The target is a bacterial PIN domain-containing protein.

Target sequence: MLDTSTLVSAALRPDSIPYQALHAALRYCEVCASQETLAELKKVMGRAKFRAYLSDELRREFVAMVEGHVRLYPVRDEECFADHPACRDPKDNQFLALAYAAEADAVVSSDEDLLVLDPWGEVRILGSAAFLEALQQR

Starting minibinder sequence: GVRGQIAAVKASMRRVRREEAARYRREMRALAAVRGNYSEGEARAKAAGLLVDYRVRLFQKLRPLKIRLHRLQEML

The two are predicted to dock like this:
């Protein structure tokens, strides 16, 4: 799964490494999401600081593309943190809880508070470039 | 002028949409021609991949044109 900042970076620069990581994830992997992570994506994409770079049309089109290609998982509790460390930023715990619920192999993020937790049980936490490299080596 | 530049950007967007749709249709026809080599699950996965490629390329190519169009329209 890809965290919100990675998806926003992809939308802002569709010639960038985060966009390449999104493409590869959608093409070759099962990309998981939750109602909560999709809601955060929509909220963050709508922030005023991005409006100069993303018209309402572009924002809606990007979100629709992501929603059309992800698999939704319900995330109802945080029991995963009984046996696994939580992130220092509480907002990022939703990505870890999602990865646990979906039995994900990887979280793609540039957030240092998430990256420091790698490996999180059997879940790898990788930046976009490292994720692309890992896929190529398979 | 500005109105002429708007028309040119819109024409470029139409061309991108036509070209990418045609590429997608060709890729889907090519998959259909060799579908017997795959299970139904494998064929569905390959088709989903082609759809991803189409949407990802279309967004990538249209984004700069839509940004330029928006800026030109603000000049009116």
């Amino acid at each position: 799964m890809l965290d919100t900042s990675t998806l926003v970076s992809a939308a802002l620069r569709p010639d960038s490494i985060p966009y390449q990581a999104l493409h590869a994830a959608l093409r070759y992997c099962e990309v998981c999401a939750s109602q909560e992570t999709l809601a955060e994506l929509k909220k963050v994409m709508g922030r005023a600081k991005f409006r100069a770079y993303l018209s309402d049309e572009l924002r809606r089109e990007f979100v629709a593309m992501v929603e059309g290609h992800v698999r939704l998982y319900p995330v109802r509790d945080e029991e995963c943190f009984a046996d696994h460390p939580a992130c220092r930023d509480p907002k990022d715990n939703q990505f870890l809880a999602l990865a646990y619920a979906a039995e994900a192999d990887a979280v793609v993020s540039s957030d240092e508070d998430l990256l420091v937790l790698d490996p999180w049980g059997e879940v790898r936490i990788l930046g976009s470039a490292a994720f692309l490299e890992a896929l190529q080596q398979r | 002028g500005v109105r002429g530049q708007i028309a040119a950007v819109k024409a470029s967007m139409r061309r991108v949409r036509r070209e990418e749709a045609a590429r997608y249709r060709r890729e889907m026809r090519a998959l259909a021609a060799v579908r017997g080599n795959y299970s139904e699950g494998e064929a569905r996965a390959k088709a989903a991949g082609l759809l991803v490629d189409y949407r990802v390329r279309l967004f990538q190519k249209l984004r700069p044109l839509k940004i330029r169009l928006h800026r030109l329209q603000e000049m009116l």

All structures and effects here are computed, not measured, and each outcome comes from comparing predicted interfaces.

## Mutant 1

The starting binder, our first parent sequence, takes two substitutions in its second helix: G to R at position 49 and R to W at position 63. G49's backbone hydrogen-bonds to target R27. R63 hydrogen-bonds to the target backbone at A11, L12 and Y53 and lies against L12, P14 and L58. Is the mutant predicted to engage the target more strongly?

Result: Yes, more strongly, and it becomes the parent sequence. The binder shifts, with R49 bonding to target R27's backbone. W63 keeps the A11 bond and nestles among target A11, Y19, L54, L58 and F62. This largely hydrophobic patch plausibly suits an aromatic ring, though either substitution could contribute.

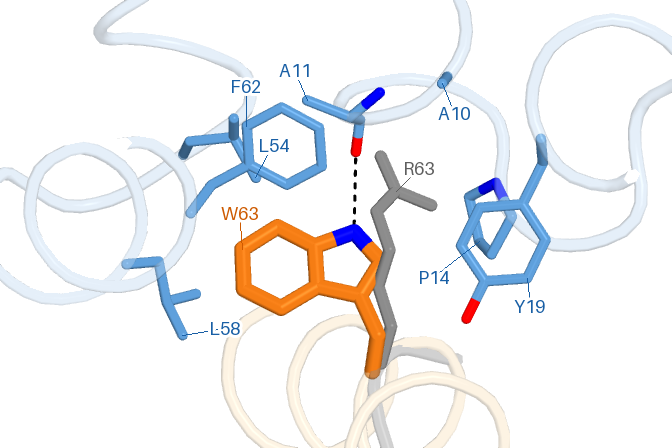
R to W at position 63, with the old binder overlaid on the new pose, shows the old side chain in gray, the new in orange, and target residues including A11, Y19, L54, L58 and F62 in blue. Here and below, any dashes link polar atoms that lie close in one sampled model; some don't hold up in repeat predictions, and the text doesn't count them.

## Mutant 2

D to W at position 53 accompanies P to Y at position 64. D53 grazes target R27, while P64 rests on target P14 and Y19. Does predicted affinity rise or fall?

Result: It falls. W53 lies against R27 and bonds to its backbone, but Y64 retains only P14. Compact proline may fit better, although the substitutions cannot be judged separately.

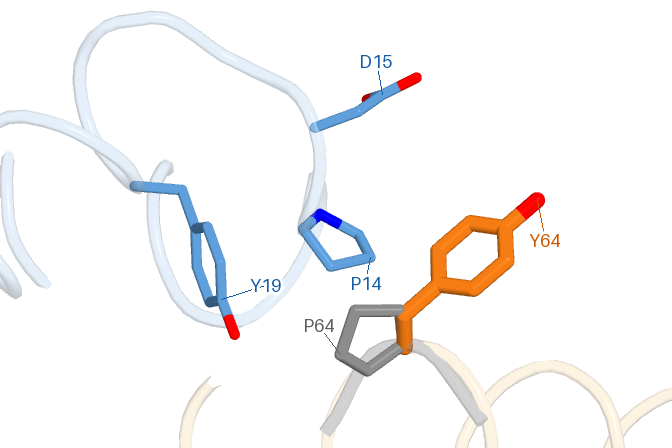
P to Y at position 64, with target P14, D15 and Y19.

## Mutant 3

R to H at position 49 accompanies F to W at position 59. R49 bonds to target R27's backbone, and F59 contacts target E61, F62 and M65. What does the pair do to predicted affinity?

Result: Lowers it. H49 finds no lasting partner, while W59 trades E61 for Y19 and L22. Either the lost bond or the bulkier ring could be responsible.

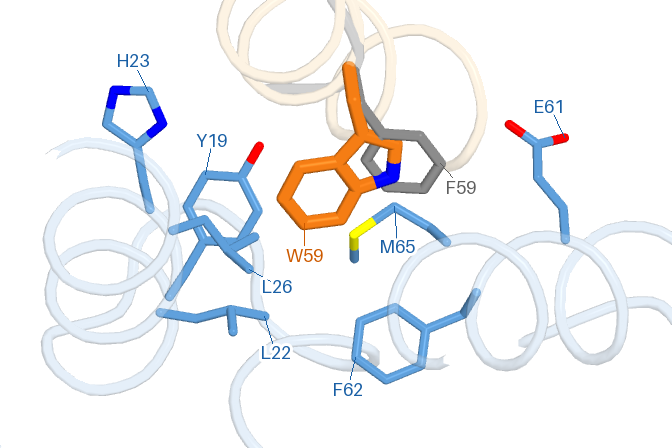
F to W at position 59, with target Y19, L22, E61, F62 and M65.

## Mutant 4

Will R to M at position 49, replacing the arginine bonded to target R27's backbone, strengthen modelled binding?

Result: No, it stays about the same, so the parent sequence is kept. M49 makes no consistent contact, suggesting that the bond is worth little.

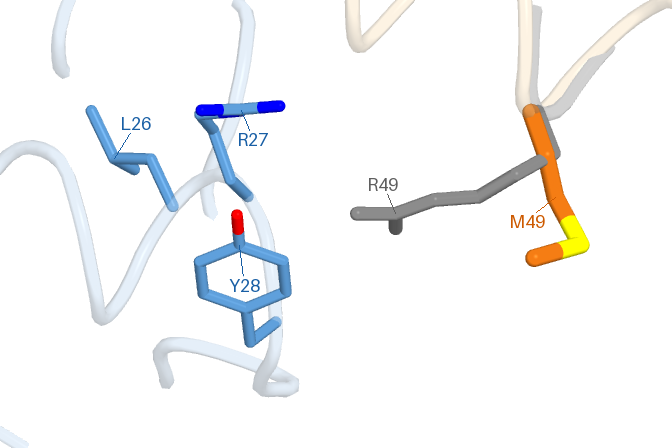
R to M at position 49, with target L26, R27 and Y28.

## Mutant 5

Binder Q60 lies against target Y19 and H23, its backbone hydrogen-bonded to Y19. With Q to L at position 60, is the binder expected to gain or lose affinity?

Result: It loses affinity. Leucine keeps the same partners and backbone bond, so the contacts leave the loss unexplained.

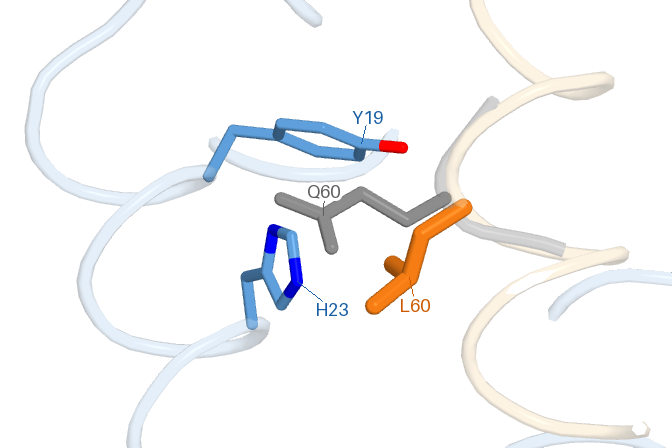
Q to L at position 60, with target Y19 and H23.

## Mutant 6

Q to N at position 60 shortens the amide side chain touching target Y19 and H23. What happens to predicted affinity?

Result: It drops. N60 keeps those contacts and adds a hydrogen bond to Y19, while binder F59 loses target E61. The extra bond may not compensate for shorter reach.

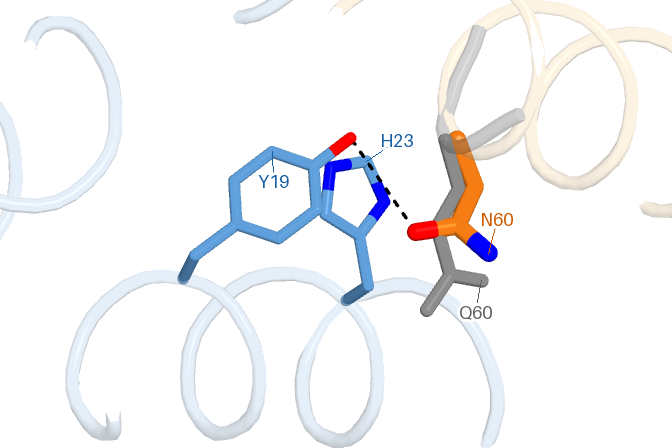
Q to N at position 60, with target Y19 and H23.

## Mutant 7

Q to L at position 60 now accompanies W to G at position 63. Q60 touches target Y19 and H23, and W63 sits among target A11, Y19, L54, L58 and F62. Is stronger binding predicted?

Result: No, far weaker, and the binder cannot be placed reliably. The leucine substitution alone costs less, so losing tryptophan probably does the additional damage. Glycine leaves the hydrophobic patch uncovered and also favors helices poorly.

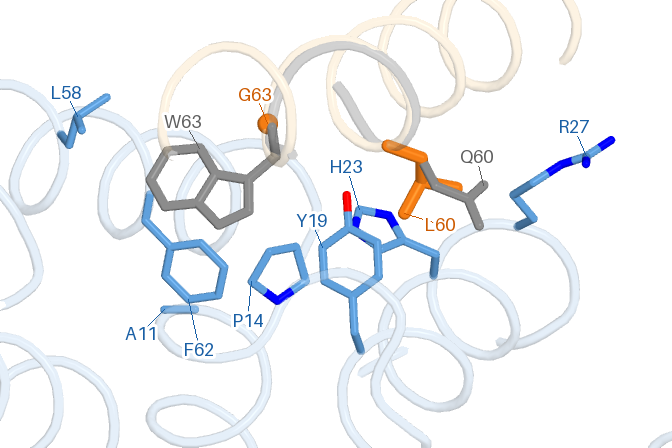
W to G at position 63 and Q to L at position 60, overlaid on the parent's pose, with target A11, Y19, H23, L58 and F62.

## Mutant 8

V to L at position 56 accompanies F to D at position 59. V56 contacts target L26, R27 and H69, and F59 contacts target E61, F62 and M65. Does this mutant gain or lose predicted affinity?

Result: It loses affinity. L56 keeps valine's partners, whereas D59 retains only M65. Replacing a ring with a negative charge near E61 is the likelier cause, though neither substitution is isolated.

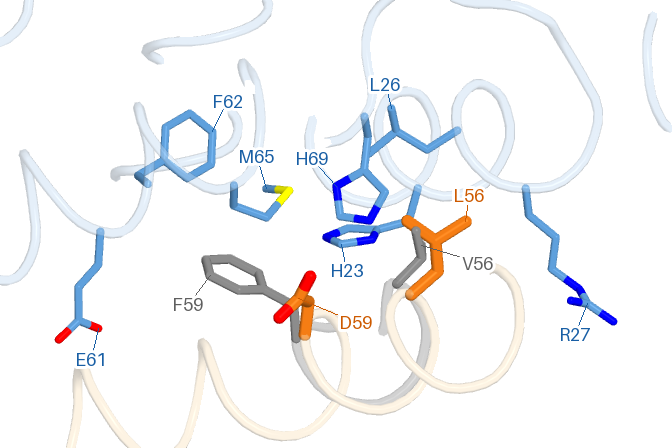
V to L at position 56 and F to D at position 59, with target L26, R27, E61, F62, M65 and H69.

## Mutant 9

R to D at position 49 reverses the charge of the residue bonded to target R27's backbone. What does that do to computed affinity?

Result: Nothing meaningful, and the parent sequence stays. D49 has no stable contact, while binder W63 picks up target P14. Position 49 appears indifferent to charge.

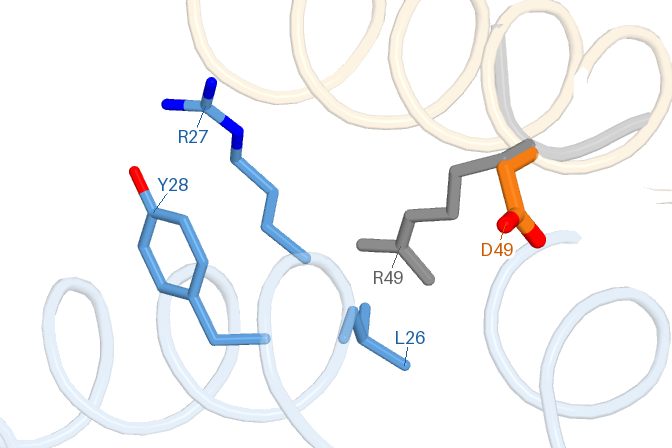
R to D at position 49, with target L26, R27 and Y28.

## Mutant 10

Binder R57 sits near target R27, another positive charge. Is R to M at position 57 expected to tighten binding?

Result: No, binding is about as strong, and the substitution is not kept. M57 rests against R27 without the like charge, so any repulsion was probably mild.

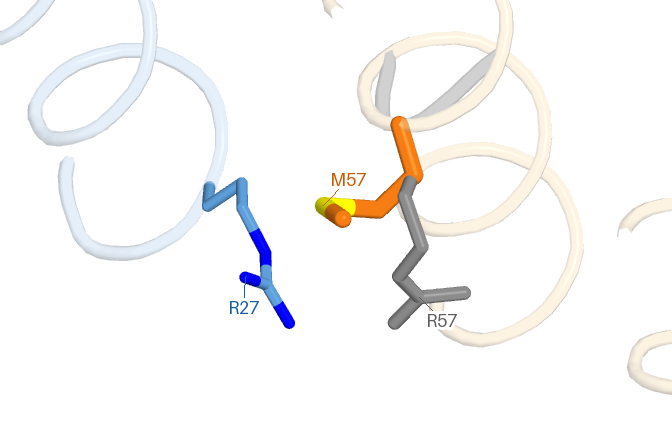
R to M at position 57, with target R27.

## Mutant 11

F to W at position 59, now alone, enlarges the ring touching target E61, F62 and M65. Does modelled affinity go up or down?

Result: Down. W59 again gains Y19 and L22 and gives up E61, which binder W63 now touches. This substitution could by itself account for mutant 3's decline. Tryptophan probably fits less well despite reaching farther.

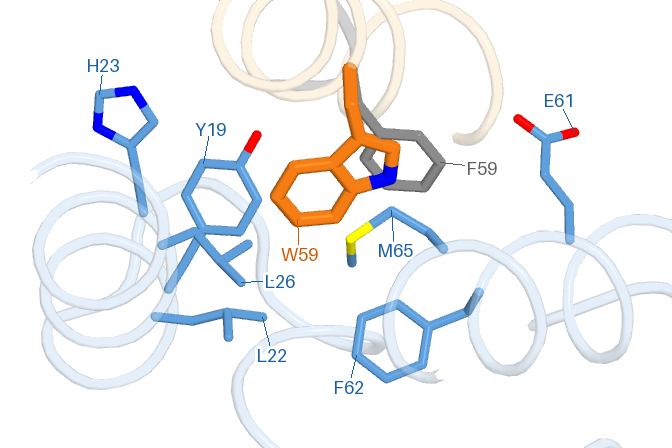
F to W at position 59, with target Y19, L22, E61, F62 and M65.

## Mutant 12

R to H at position 57 replaces the positive charge beside target R27 with a mostly neutral ring. How does predicted affinity respond?

Result: It holds steady, and the parent sequence stays. H57 leans on R27 as methionine does, apparently with as little benefit.

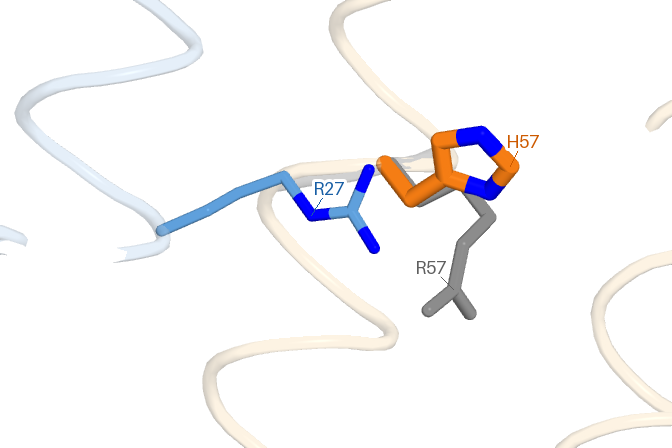
R to H at position 57, with target R27.

## Mutant 13

Will Q to F at position 60, where glutamine touches target Y19 and H23, let the binder engage more strongly in the prediction?

Result: Yes, more strongly, and this becomes the parent sequence. F60 keeps those contacts and the backbone bond to Y19 while extending to target L22, L26 and M65. Binder W63 also gains target P14. The ring likely covers hydrophobic surface that glutamine, leucine and asparagine do not reach.

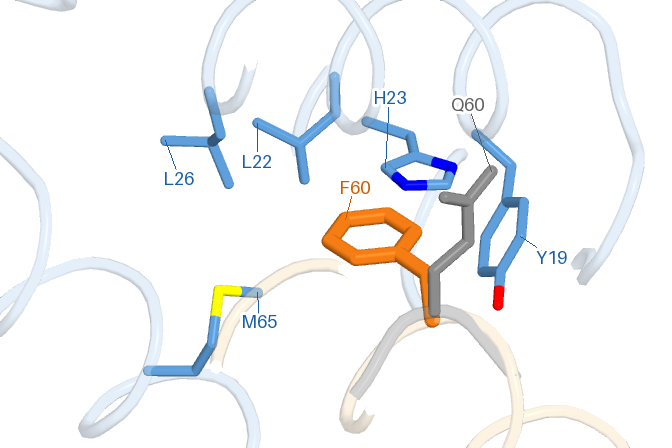
Q to F at position 60, with target Y19, L22, H23, L26 and M65.

## Mutant 14

In this parent sequence, D53 forms a salt bridge with target R27. Does D to E at position 53 gain or lose predicted affinity?

Result: Neither, so aspartate stays. E53 makes no lasting contact, and binder V56 and R57 also slip off R27. Contacts with that arginine seem to contribute little.

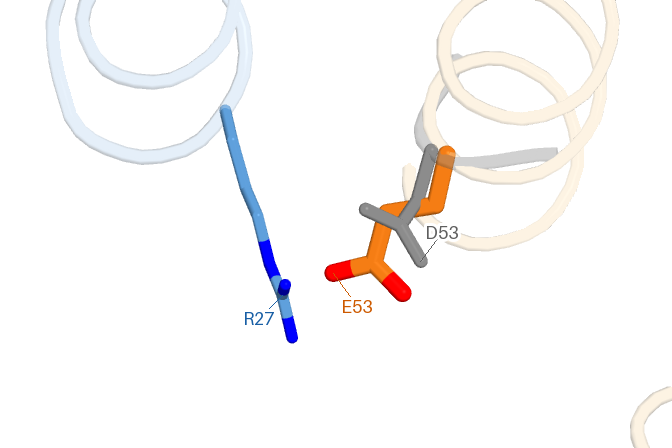
D to E at position 53, with target R27.

## Mutant 15

F to R at position 59 puts a positive charge where the ring meets target E61, F62 and M65. What does it do to expected affinity?

Result: Lowers it sharply. R59 touches only M65 and forms no salt bridge with E61. As with aspartate, charge seems a poor replacement for a ring against F62.

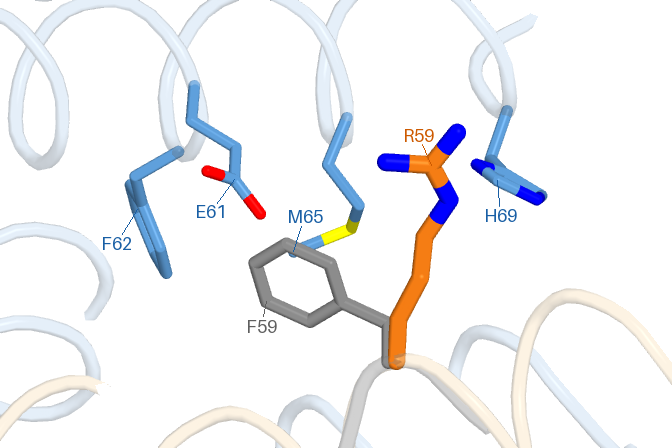
F to R at position 59, with target E61, F62, M65 and H69.

## Mutant 16

Binder F60 spans target Y19, L22, H23, L26 and M65. Is F to M at position 60 predicted to strengthen binding?

Result: No, it weakens binding. M60 loses L26 and M65, and binder W63 loses target P14. A flexible hydrophobic chain apparently fills this site less well than a broad ring.

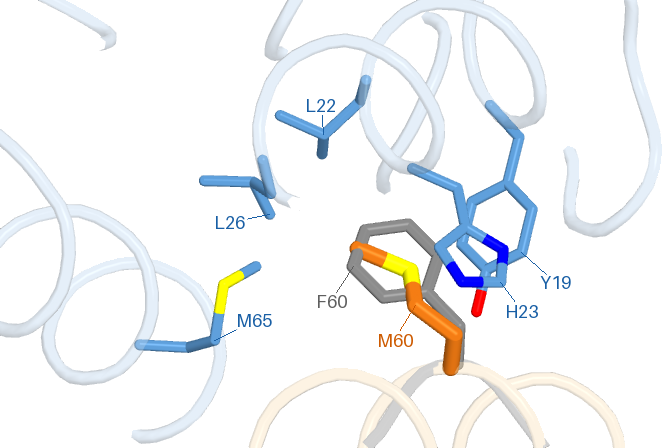
F to M at position 60, with target Y19, L22, H23, L26 and M65.

## Mutant 17

D to G at position 53 removes the side chain that forms a salt bridge with target R27. Is affinity modelled to rise or fall?

Result: Neither, and the parent sequence stays. G53 only brushes R27, again suggesting a dispensable salt bridge.

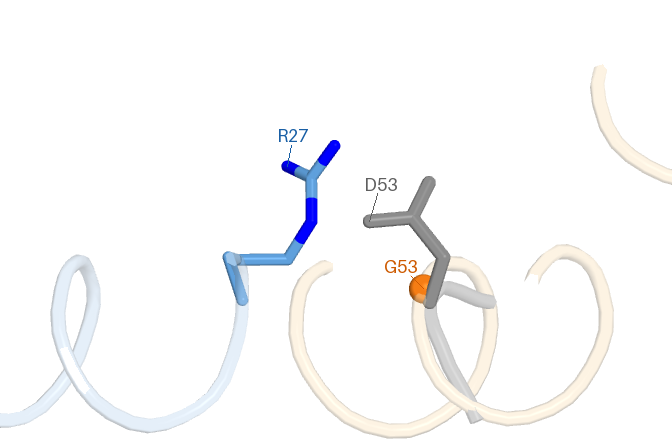
D to G at position 53, with target R27.

## Mutant 18

Binder R57 lies against target R27 despite their shared charge. What does R to N at position 57 do to predicted affinity?

Result: Nothing meaningful, so arginine stays. N57 still touches R27 and adds a hydrogen bond to target H23, which may merely replace bonds to water.

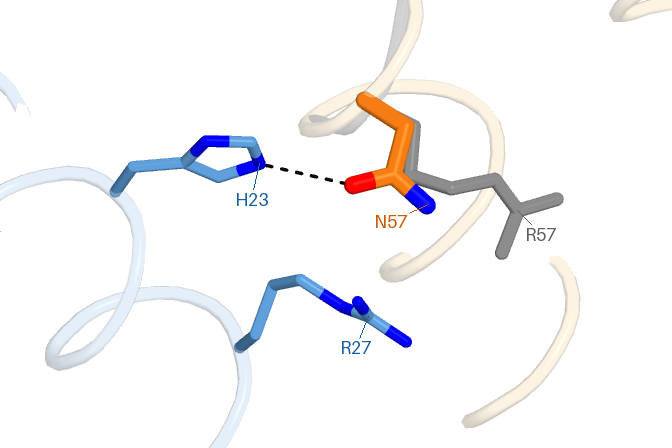
R to N at position 57, with target H23 and R27.

## Mutant 19

D to N at position 53 neutralizes the salt-bridge partner of target R27. Is the binder expected to hold on more strongly?

Result: No, about as strongly, and the parent sequence is retained. N53 makes only glancing contact with R27, consistent with charge mattering little here.

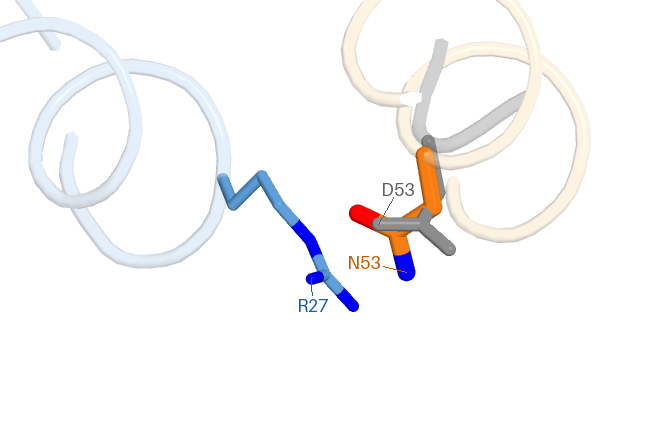
D to N at position 53, with target R27.

## What the predictions favor

The best design is mutant 13, carrying G to R at position 49, Q to F at position 60 and R to W at position 63. It has a confidently modelled interface and is predicted to bind far better than the starting binder.

Final sequence: GVRGQIAAVKASMRRVRREEAARYRREMRALAAVRGNYSEGEARAKAARLLVDYRVRLFFKLWPLKIRLHRLQEML

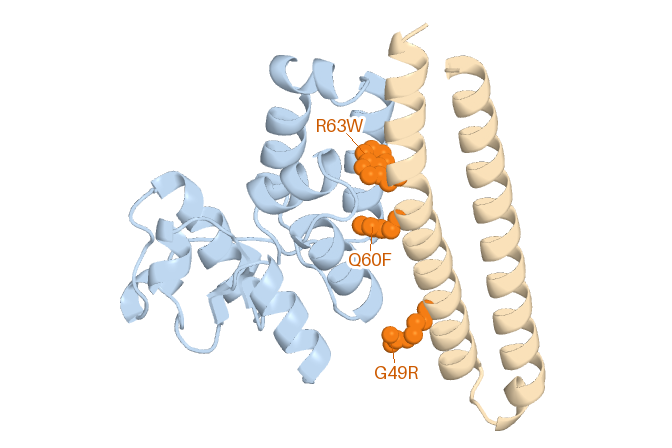
The final complex, with the target pale blue, the binder pale orange and side chains differing from the start as orange spheres.

The predictions favor an aromatic cluster on the binder's second helix. Position 59 prefers phenylalanine against target E61, F62 and M65. Position 60 prefers phenylalanine reaching across target Y19, L22, H23, L26 and M65. Position 63 appears to need a large ring such as tryptophan, covering target P14, Y19, L54, L58 and F62 and bonding to the A11 backbone.

Around this cluster, binder V56 contacts target L26, R27 and H69, binder P64 and I67 meet target P14, and binder K66 forms a salt bridge with target E61, though none is tested alone. Binder positions 49, 53 and 57, near target R27, tolerate varied side chains, and none of the single substitutions there brings a predicted gain.

The predictions argue against charge or tryptophan at position 59, smaller or more flexible side chains at position 60, and glycine at position 63. Above all, they favor rings sized to fit the target's hydrophobic surface over extra polar contacts at its edge.